An arginine flanked by a tyrosine and a leucine marked the binding site on the largely helical surface of the target, Tetratricopeptide repeat protein 32-like from Deuterostomia. A 65-residue minibinder was varied against this site, each mutant being made from the best design so far. All structures and outcomes were computed, and none was measured.

Target sequence: MDLKDLFRQAEQEFASQNFETAEKLYTEFIGGCGRPKGEGGEVKDIDPERTSDLVTAYNNRGQIKYLRVDFDEAVEDYTTAIGVAPDVAVPYYNRGQIHYRLGRFDAAIADFTKALELQPDFPDAHINREQTLSDKQKRDQGFNTSDWKSEGS

Starting binder: MKEKLKNAESLTLKELMELLEEIGDEEAMEEIKGMTDEEKTIYLAKLFFRIGLETGIIPPNFSNQ

Co-folded model of the target and the binder:
């Protein structure tokens, strides 16, 4: 099966929520495209027409891992997608969601902010950034105001 | 319980530990005994997200676009 067919099939399985199959097919597609970062220092072995598909493959495999609560592995895939195309907003947004889930509010705000710089019309990033700022303020107030119990006296 | 699960990200470690006791997950209570506070926070954040997904309290929202 050529790489284009692998990617198309992975997209179909992902859309059908067949995540185990989709993950396998994305992994095969990624392996067939070669290494997306660092080794040898060049990306000339990556077909430029496949850069968009490669970003999608990493991002969607990361989302499958996110739903499995494999957060470290999902962050690796999102971060690799960013390395392939640092001007694509969605992987920043998705990585920010993991940081938010883990209570890493400054890291989450940074990723949501970058997503909004790249794509200003991104309502979920706006909402999640506002929620993270609100939750950060509540947590900071909780540390500064200890839980107090009024004792009669 | 449902409200705390939906907003677990805003909870302190003390509140996360109280939620764990409320749920009564004895395996998780045993698992965290050797952990640092940072490790406990990460472990409980993952646990409560997984529980929220399994119970339907947290929808499995994708941003696919």
């Amino acid at each position: 099966m050529d790489l284009k067919d692998l990617f198309r099939q992975a997209e179909q399985e992902f859309a059908s929520q067949n995540f185990e199959t989709a993950e396998k097919l994305y992994t095969e597609f990624i392996g067939g495209c070669g290494r997306p970062k660092g080794e040898g220092g060049e990306v000339k072995d990556i077909d430029p027409e496949r850069t968009s598909d490669l970003v999608t493959a990493y991002n969607n495999r990361g989302q499958i891992k996110y739903l499995r609560v494999d957060f470290d592995e999902a962050v690796e895939d999102y971060t690799t997608a960013i390395g392939v195309a640092p001007d694509v907003a969605v992987p920043y947004y998705n990585r920010g969601q993991i940081h938010y889930r883990l209570g890493r509010f400054d890291a989450a705000i940074a990723d949501f902010t970058k997503a909004l710089e790249l794509q200003p019309d991104f309502p979920d990033a706006h909402i999640n950034r506002e929620q993270t700022l609100s939750d950060k303020q509540k947590r900071d107030q909780g540390f500064n105001t200890s839980d107090w119990k009024s004792e009669g006296s | 319980m449902k409200e705390k699960l939906k907003n677990a990200e805003s909870l302190t470690l003390k509140e996360l530990m109280e939620l764990l006791e409320e749920i009564g997950d004895e395996e998780a209570m045993e698992e965290i005994k050797g952990m640092t506070d940072e490790e406990k926070t990460i472990y409980l954040a993952k646990l409560f997200f997984r529980i929220g997904l399994e119970t339907g309290i947290i929808p499995p929202n994708f941003s696919n676009q």

The starting binder met the target through helix 1 (E9, S10), helix 4 (K46, F49, R50) and its C-terminal loop (F62, S63).

## Mutant 1: S10→A

When S10→A was applied to the binder, predicted binding rose sharply. In helix 1, the serine had rested against target D135; alanine kept that contact and also reached K138, while binder N7 gained a hydrogen bond to target Y100. Alanine's preference for helices may have steadied this segment. The swap was kept.

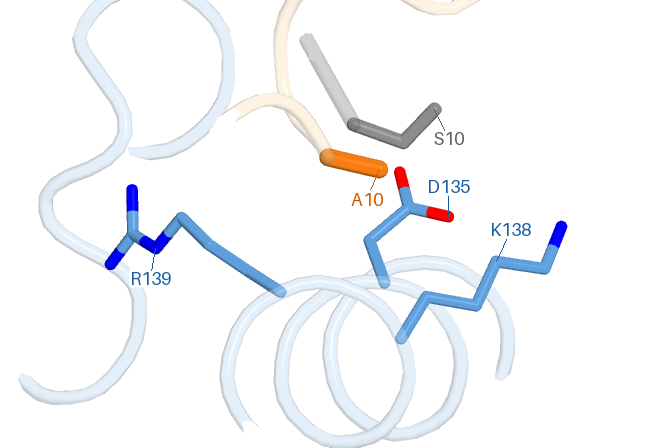
S10→A near target D135, K138 and R139, with the old side chain gray, the new one orange and target residues blue. Only one of the repeated predictions is pictured each time, with dashes for its possible hydrogen bonds; the text follows the consensus of the predictions, so the two can differ.

## Mutant 2: E9→P and N64→K

Under E9→P and N64→K, predicted affinity went up. Proline stayed against target Y100 and F105, giving up the glutamate's salt bridge to R101 but removing a negative charge near D135. Binder N7 lost its hydrogen bond, and loop position 64 went from grazing target D124 to grazing V90. Relief of repulsion may have helped, although neither swap was tested alone. Both were carried forward.

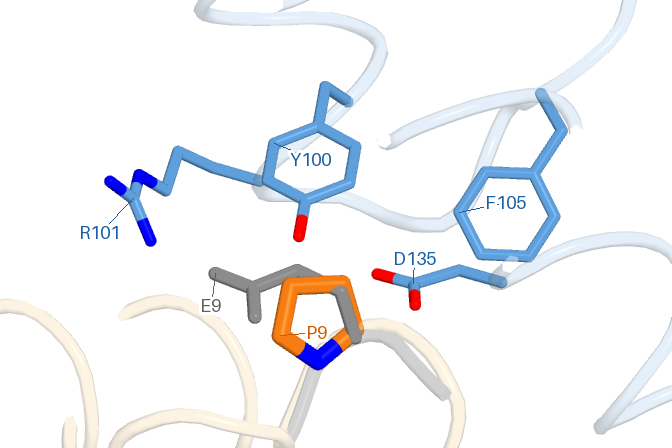
E9→P with target Y100, R101, F105 and D135.

## Mutant 3: S63→I

With S63→I on the binder, computed affinity fell far below that of the best design so far. The loop serine had lain against target Y93 and hydrogen-bonded to N94. Isoleucine, whose side chain cannot form that bond, instead met the hydrophobic target residues F19, I64 and L67 in a different binding arrangement. The swap was dropped.

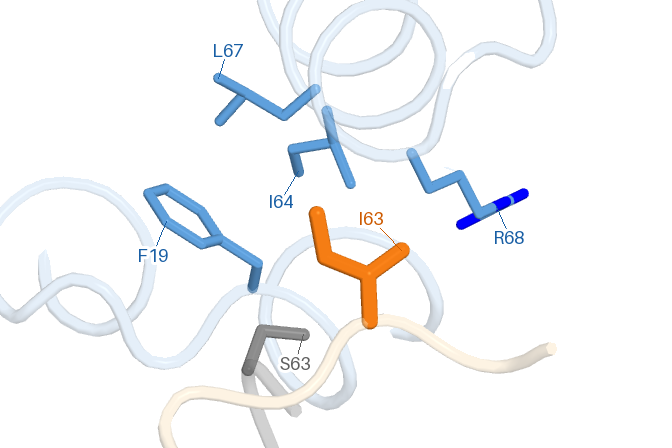
S63→I near target F19, I64 and L67, with the old binder overlaid on the new pose.

## Mutant 4: N61→D and S63→I

The modeled complex suggested that N61→D with S63→I greatly loosened binding. Binder N61 had hydrogen-bonded from the loop to target Y93 and Q97, but the mutant could not be placed reliably, leaving its contacts unknown. Because S63→I was already damaging alone, the aspartate's share was unclear. Neither was kept.

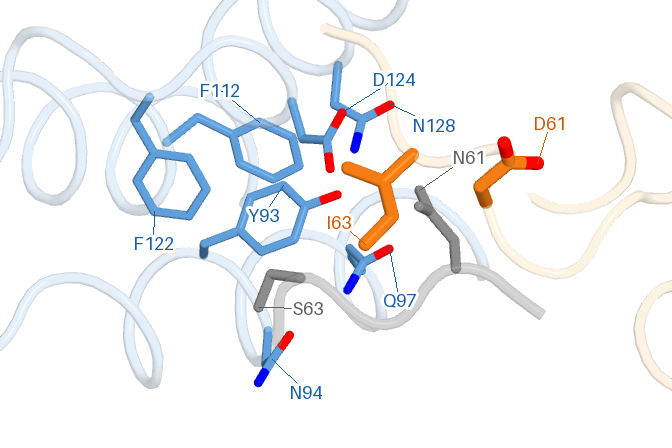
N61→D and S63→I overlaid on the earlier pose, near target Y93, N94 and Q97.

## Mutant 5: F62→Q

The F62→Q form was predicted to grip the target far less tightly. The loop phenylalanine had leaned on target Q63 and L67, whereas the polar glutamine met F19 and the binder docked differently. That rearrangement may have mattered more than the loss of the ring itself. The swap was discarded.

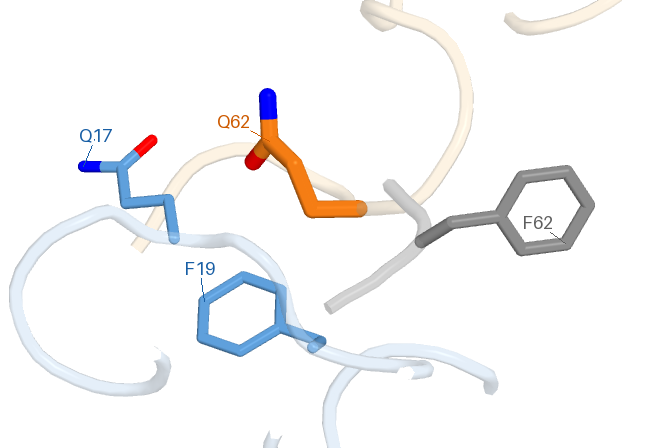
F62→Q near target Q17 and F19, with the old binder overlaid on the new pose.

## Mutant 6: F49→M

Carrying F49→M, the modeled complex appeared much less stable than the best design so far. From helix 4, the phenylalanine had nestled among target Y66, V69, F71 and R101; methionine only brushed L67 and V69. The binder shifted, parting its A45 from target L102 and its K46 from target F71. A flexible chain apparently could not replace the flat ring, and F49 stayed.

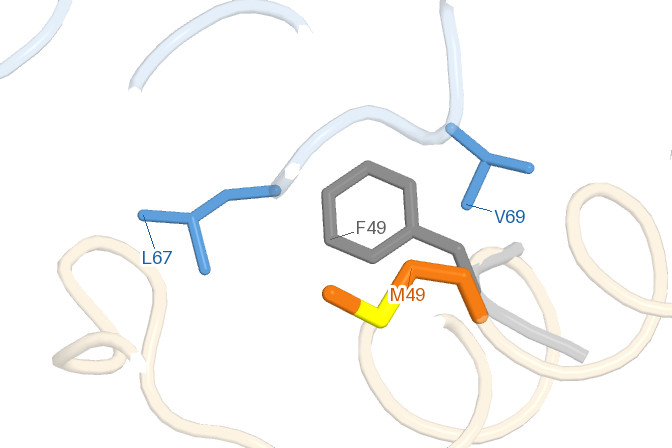
F49→M near target L67 and V69, with the old binder overlaid on the new pose.

## Mutant 7: A10→H and N61→V

When A10→H and N61→V were applied, predicted binding dropped steeply. Histidine added contact with target Q131 and a hydrogen bond to D135, but binder P9 lost target F105. Valine gave up the asparagine's hydrogen bonds to target Y93 and Q97 and found no lasting partner. Either swap could have been responsible, and both were dropped.

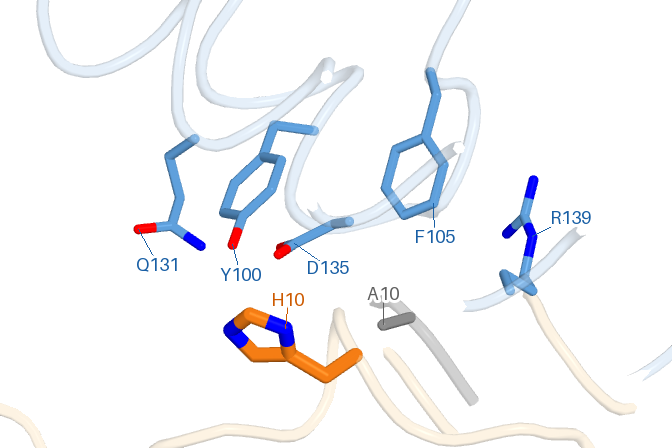
A10→H with target F105, Q131 and D135.

## Mutant 8: N61→E and S63→K

Under N61→E and S63→K, computed affinity went down sharply. The hydrogen bonds from these positions to target Y93, N94 and Q97 disappeared, neither new residue settled against the target, and the binder sat differently. Long, charged side chains seemed poorly suited to this neutral polar patch. The pair was not retained.

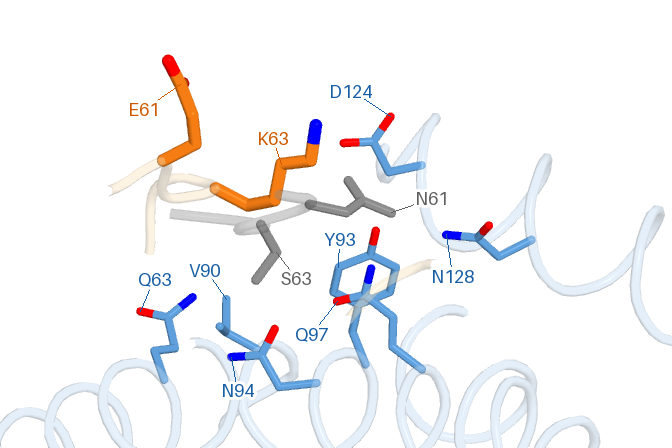
N61→E and S63→K with target Y93, N94 and Q97.

## Mutant 9: P60→V

With P60→V on the binder, predicted affinity roughly matched the best design so far. Valine sat more fully against target L67, which the loop proline had only skimmed, and binder I58 gained contact with target R101. The extra packing brought no clear benefit, so proline remained.

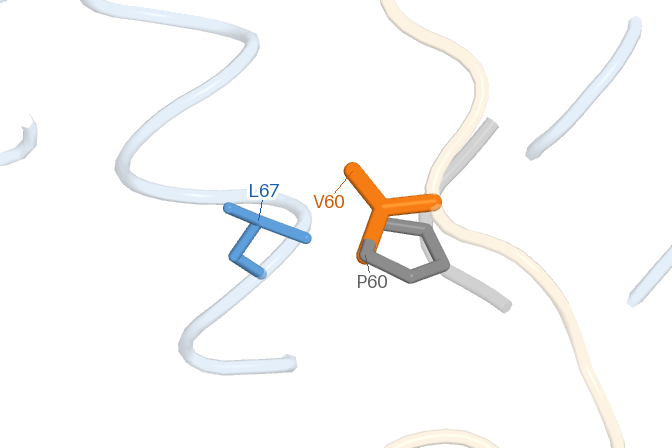
P60→V beside target L67.

## Mutant 10: L53→Y and K64→R

The modeled complex suggested that L53→Y with K64→R loosened binding. In helix 4, tyrosine pressed on target L67, where leucine had lightly touched L67 and V69. Arginine exchanged a faint contact with target V90 for a salt bridge to E11 and packing against F14. These apparent gains did not explain the decline. Both swaps were set aside.

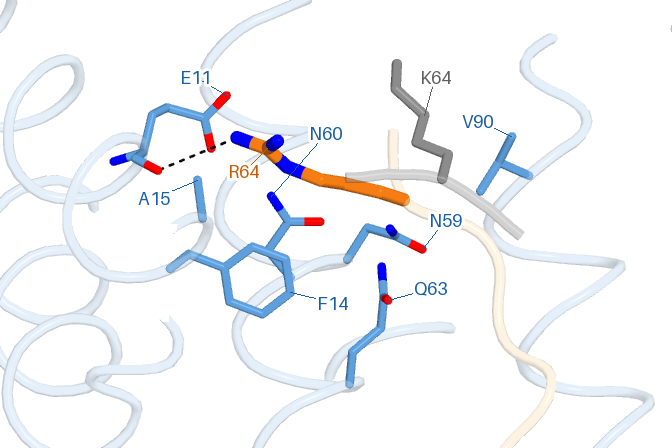
K64→R with target E11, F14 and V90.

## Mutant 11: A45→K

The A45→K form was predicted to grip the target more tightly. Like alanine, the helix 4 lysine lay against target L102, though it brought a positive charge near R139. Elsewhere, binder P9 gained contact with target R101, and binder S63 a backbone hydrogen bond to target N94. The benefit may therefore have come indirectly, through better seating. This mutant became the best design so far.

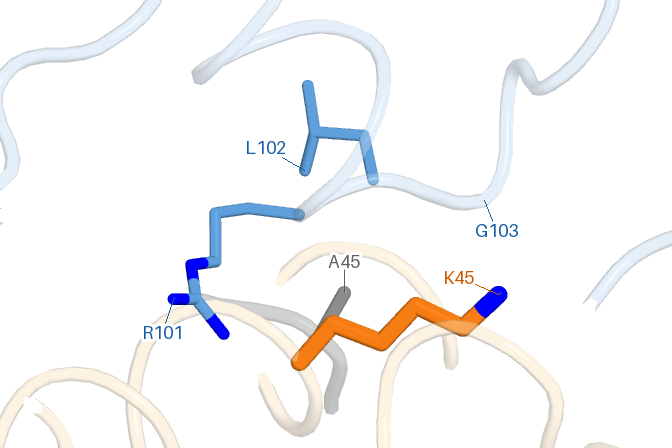
A45→K with target R101, L102 and G103.

## Mutant 12: I42→V

Carrying I42→V, the modeled complex appeared about as stable as the best design so far. Both side chains only grazed target L102 and R104, suggesting a peripheral position on helix 4. Binder S63 lost its backbone hydrogen bond to target N94 without evident cost. The swap was not adopted.

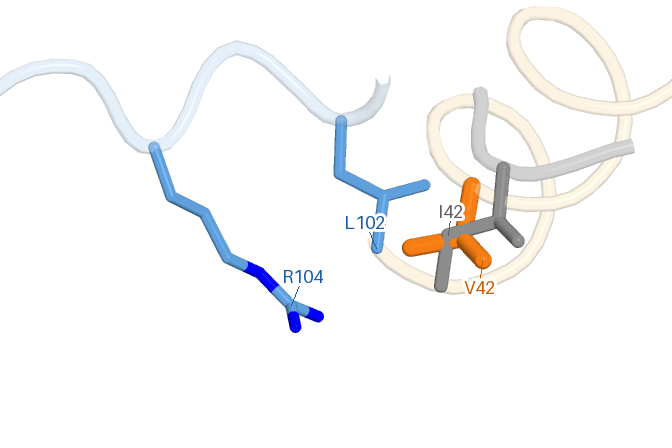
I42→V with target L102 and R104.

## Mutant 13: K14→E and K46→Y

When K14→E and K46→Y were applied, predicted binding fell heavily. Position 14, in helix 2, made no persistent target contact in either form. In helix 4, K46 had lain across target V69 and F71; tyrosine kept F71 but traded V69 for L102. That trade may have hurt, though an indirect effect of the charge reversal remained possible. Both lysines stayed.

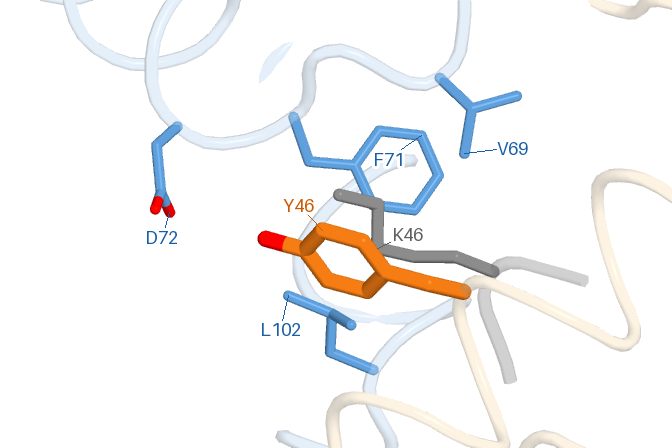
K46→Y with target V69, F71 and L102.

## Mutant 14: F62→P and S63→P

Under F62→P and S63→P, computed affinity held about steady. Position 62 left target Q63, Y66 and L67 for a glancing contact with D124. Position 63 lost its backbone hydrogen bonds to target Q63 and N94 and its packing against Y93 and F122. Binder N61 gained a hydrogen bond to target Q97, but the contacts did not fully explain this tolerance. The prolines were not carried forward.

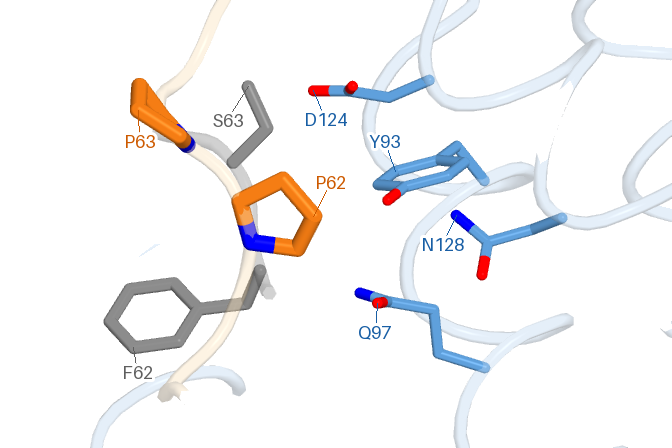
F62→P and S63→P near target Y93, Q97 and D124, with the old binder overlaid on the new pose.

## Mutant 15: F49→D

With F49→D on the binder, predicted affinity decreased greatly. Aspartate still touched target F71 and R101 and formed a salt bridge with the arginine, but lost Y66 and V69. Charge pairing apparently could not repay the loss of broad aromatic packing. The swap was rejected.

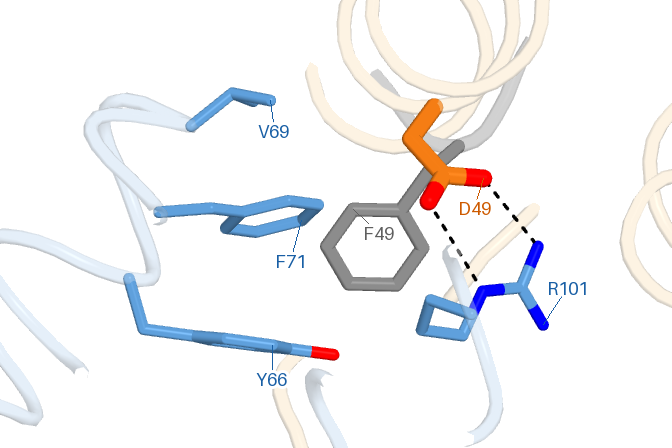
F49→D with target Y66, V69, F71 and R101.

## Mutant 16: P9→W

Modeling suggested that P9→W severely loosened binding. Proline had fitted against target Y100, R101 and F105, whereas the mutant had no dependable placement. The bulky indole may have crowded this spot, although no reliable contacts were available to confirm that. Proline was retained.

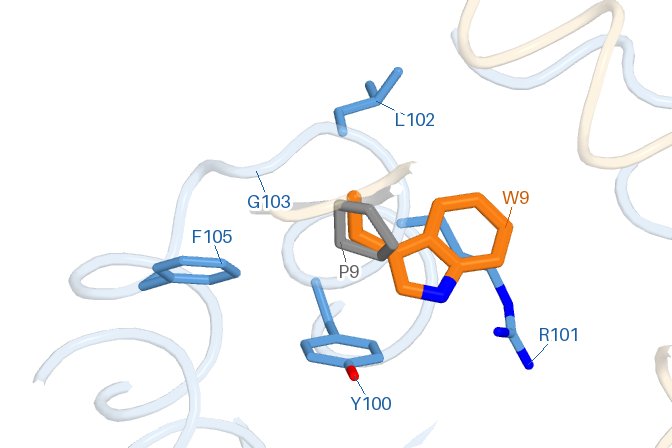
P9→W with target Y100, R101 and F105.

## Mutant 17: K14→L and K46→I

The form bearing K14→L and K46→I was predicted to grip far less tightly. Position 14 again had no stable target partner, and isoleucine, like tyrosine, touched target F71 and L102 while losing V69. The recurrence pointed toward position 46, but both mutants also altered K14. Neither swap was kept.

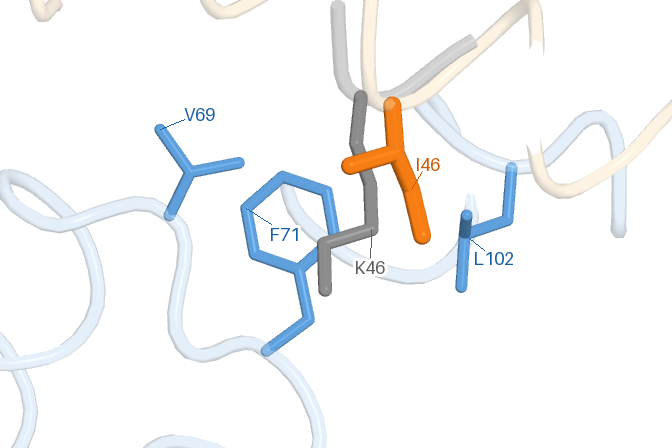
K46→I with target V69, F71 and L102.

## Final design and target preferences

The overall best design was mutant 11, combining S10→A, E9→P, N64→K and A45→K. It was predicted to bind far better than the starting design, with a confidently modeled interface.

Final binder: MKEKLKNAPALTLKELMELLEEIGDEEAMEEIKGMTDEEKTIYLKKLFFRIGLETGIIPPNFSKQ

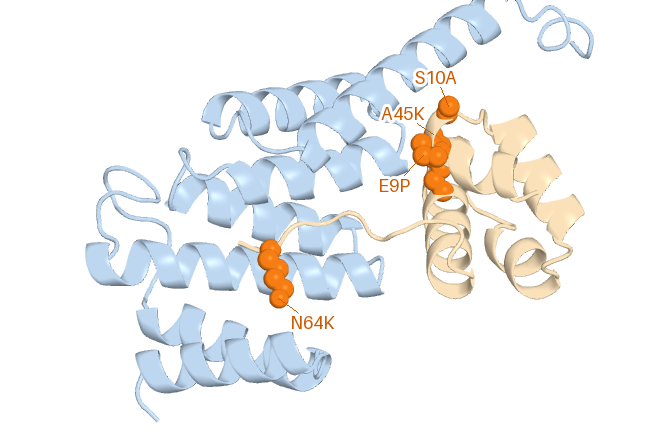
The final complex, with the target pale blue, the binder pale orange and side chains that differ from the start as orange spheres.

On helix 4, the predictions favored phenylalanine at binder position 49, set among target Y66, V69, F71 and R101. Beside it they favored lysine at 45, against target L102, and probably lysine at 46, across target V69 and F71. On helix 1, they favored compact residues, proline at 9 and alanine at 10, facing the target patch around Y100 and F105.

In the loop, the predictions leaned toward the small polar N61 and S63, hydrogen-bonding around target Y93, N94 and Q97, with F62 against target L67. However, N61 was never changed alone, and paired prolines were tolerated at 62 and 63. The predictions argued against methionine or aspartate at 49, tryptophan at 9, glutamine at 62, isoleucine at 63, and long charged residues at 61 and 63 together. They also gave little reason to pursue a new salt bridge at the expense of established packing.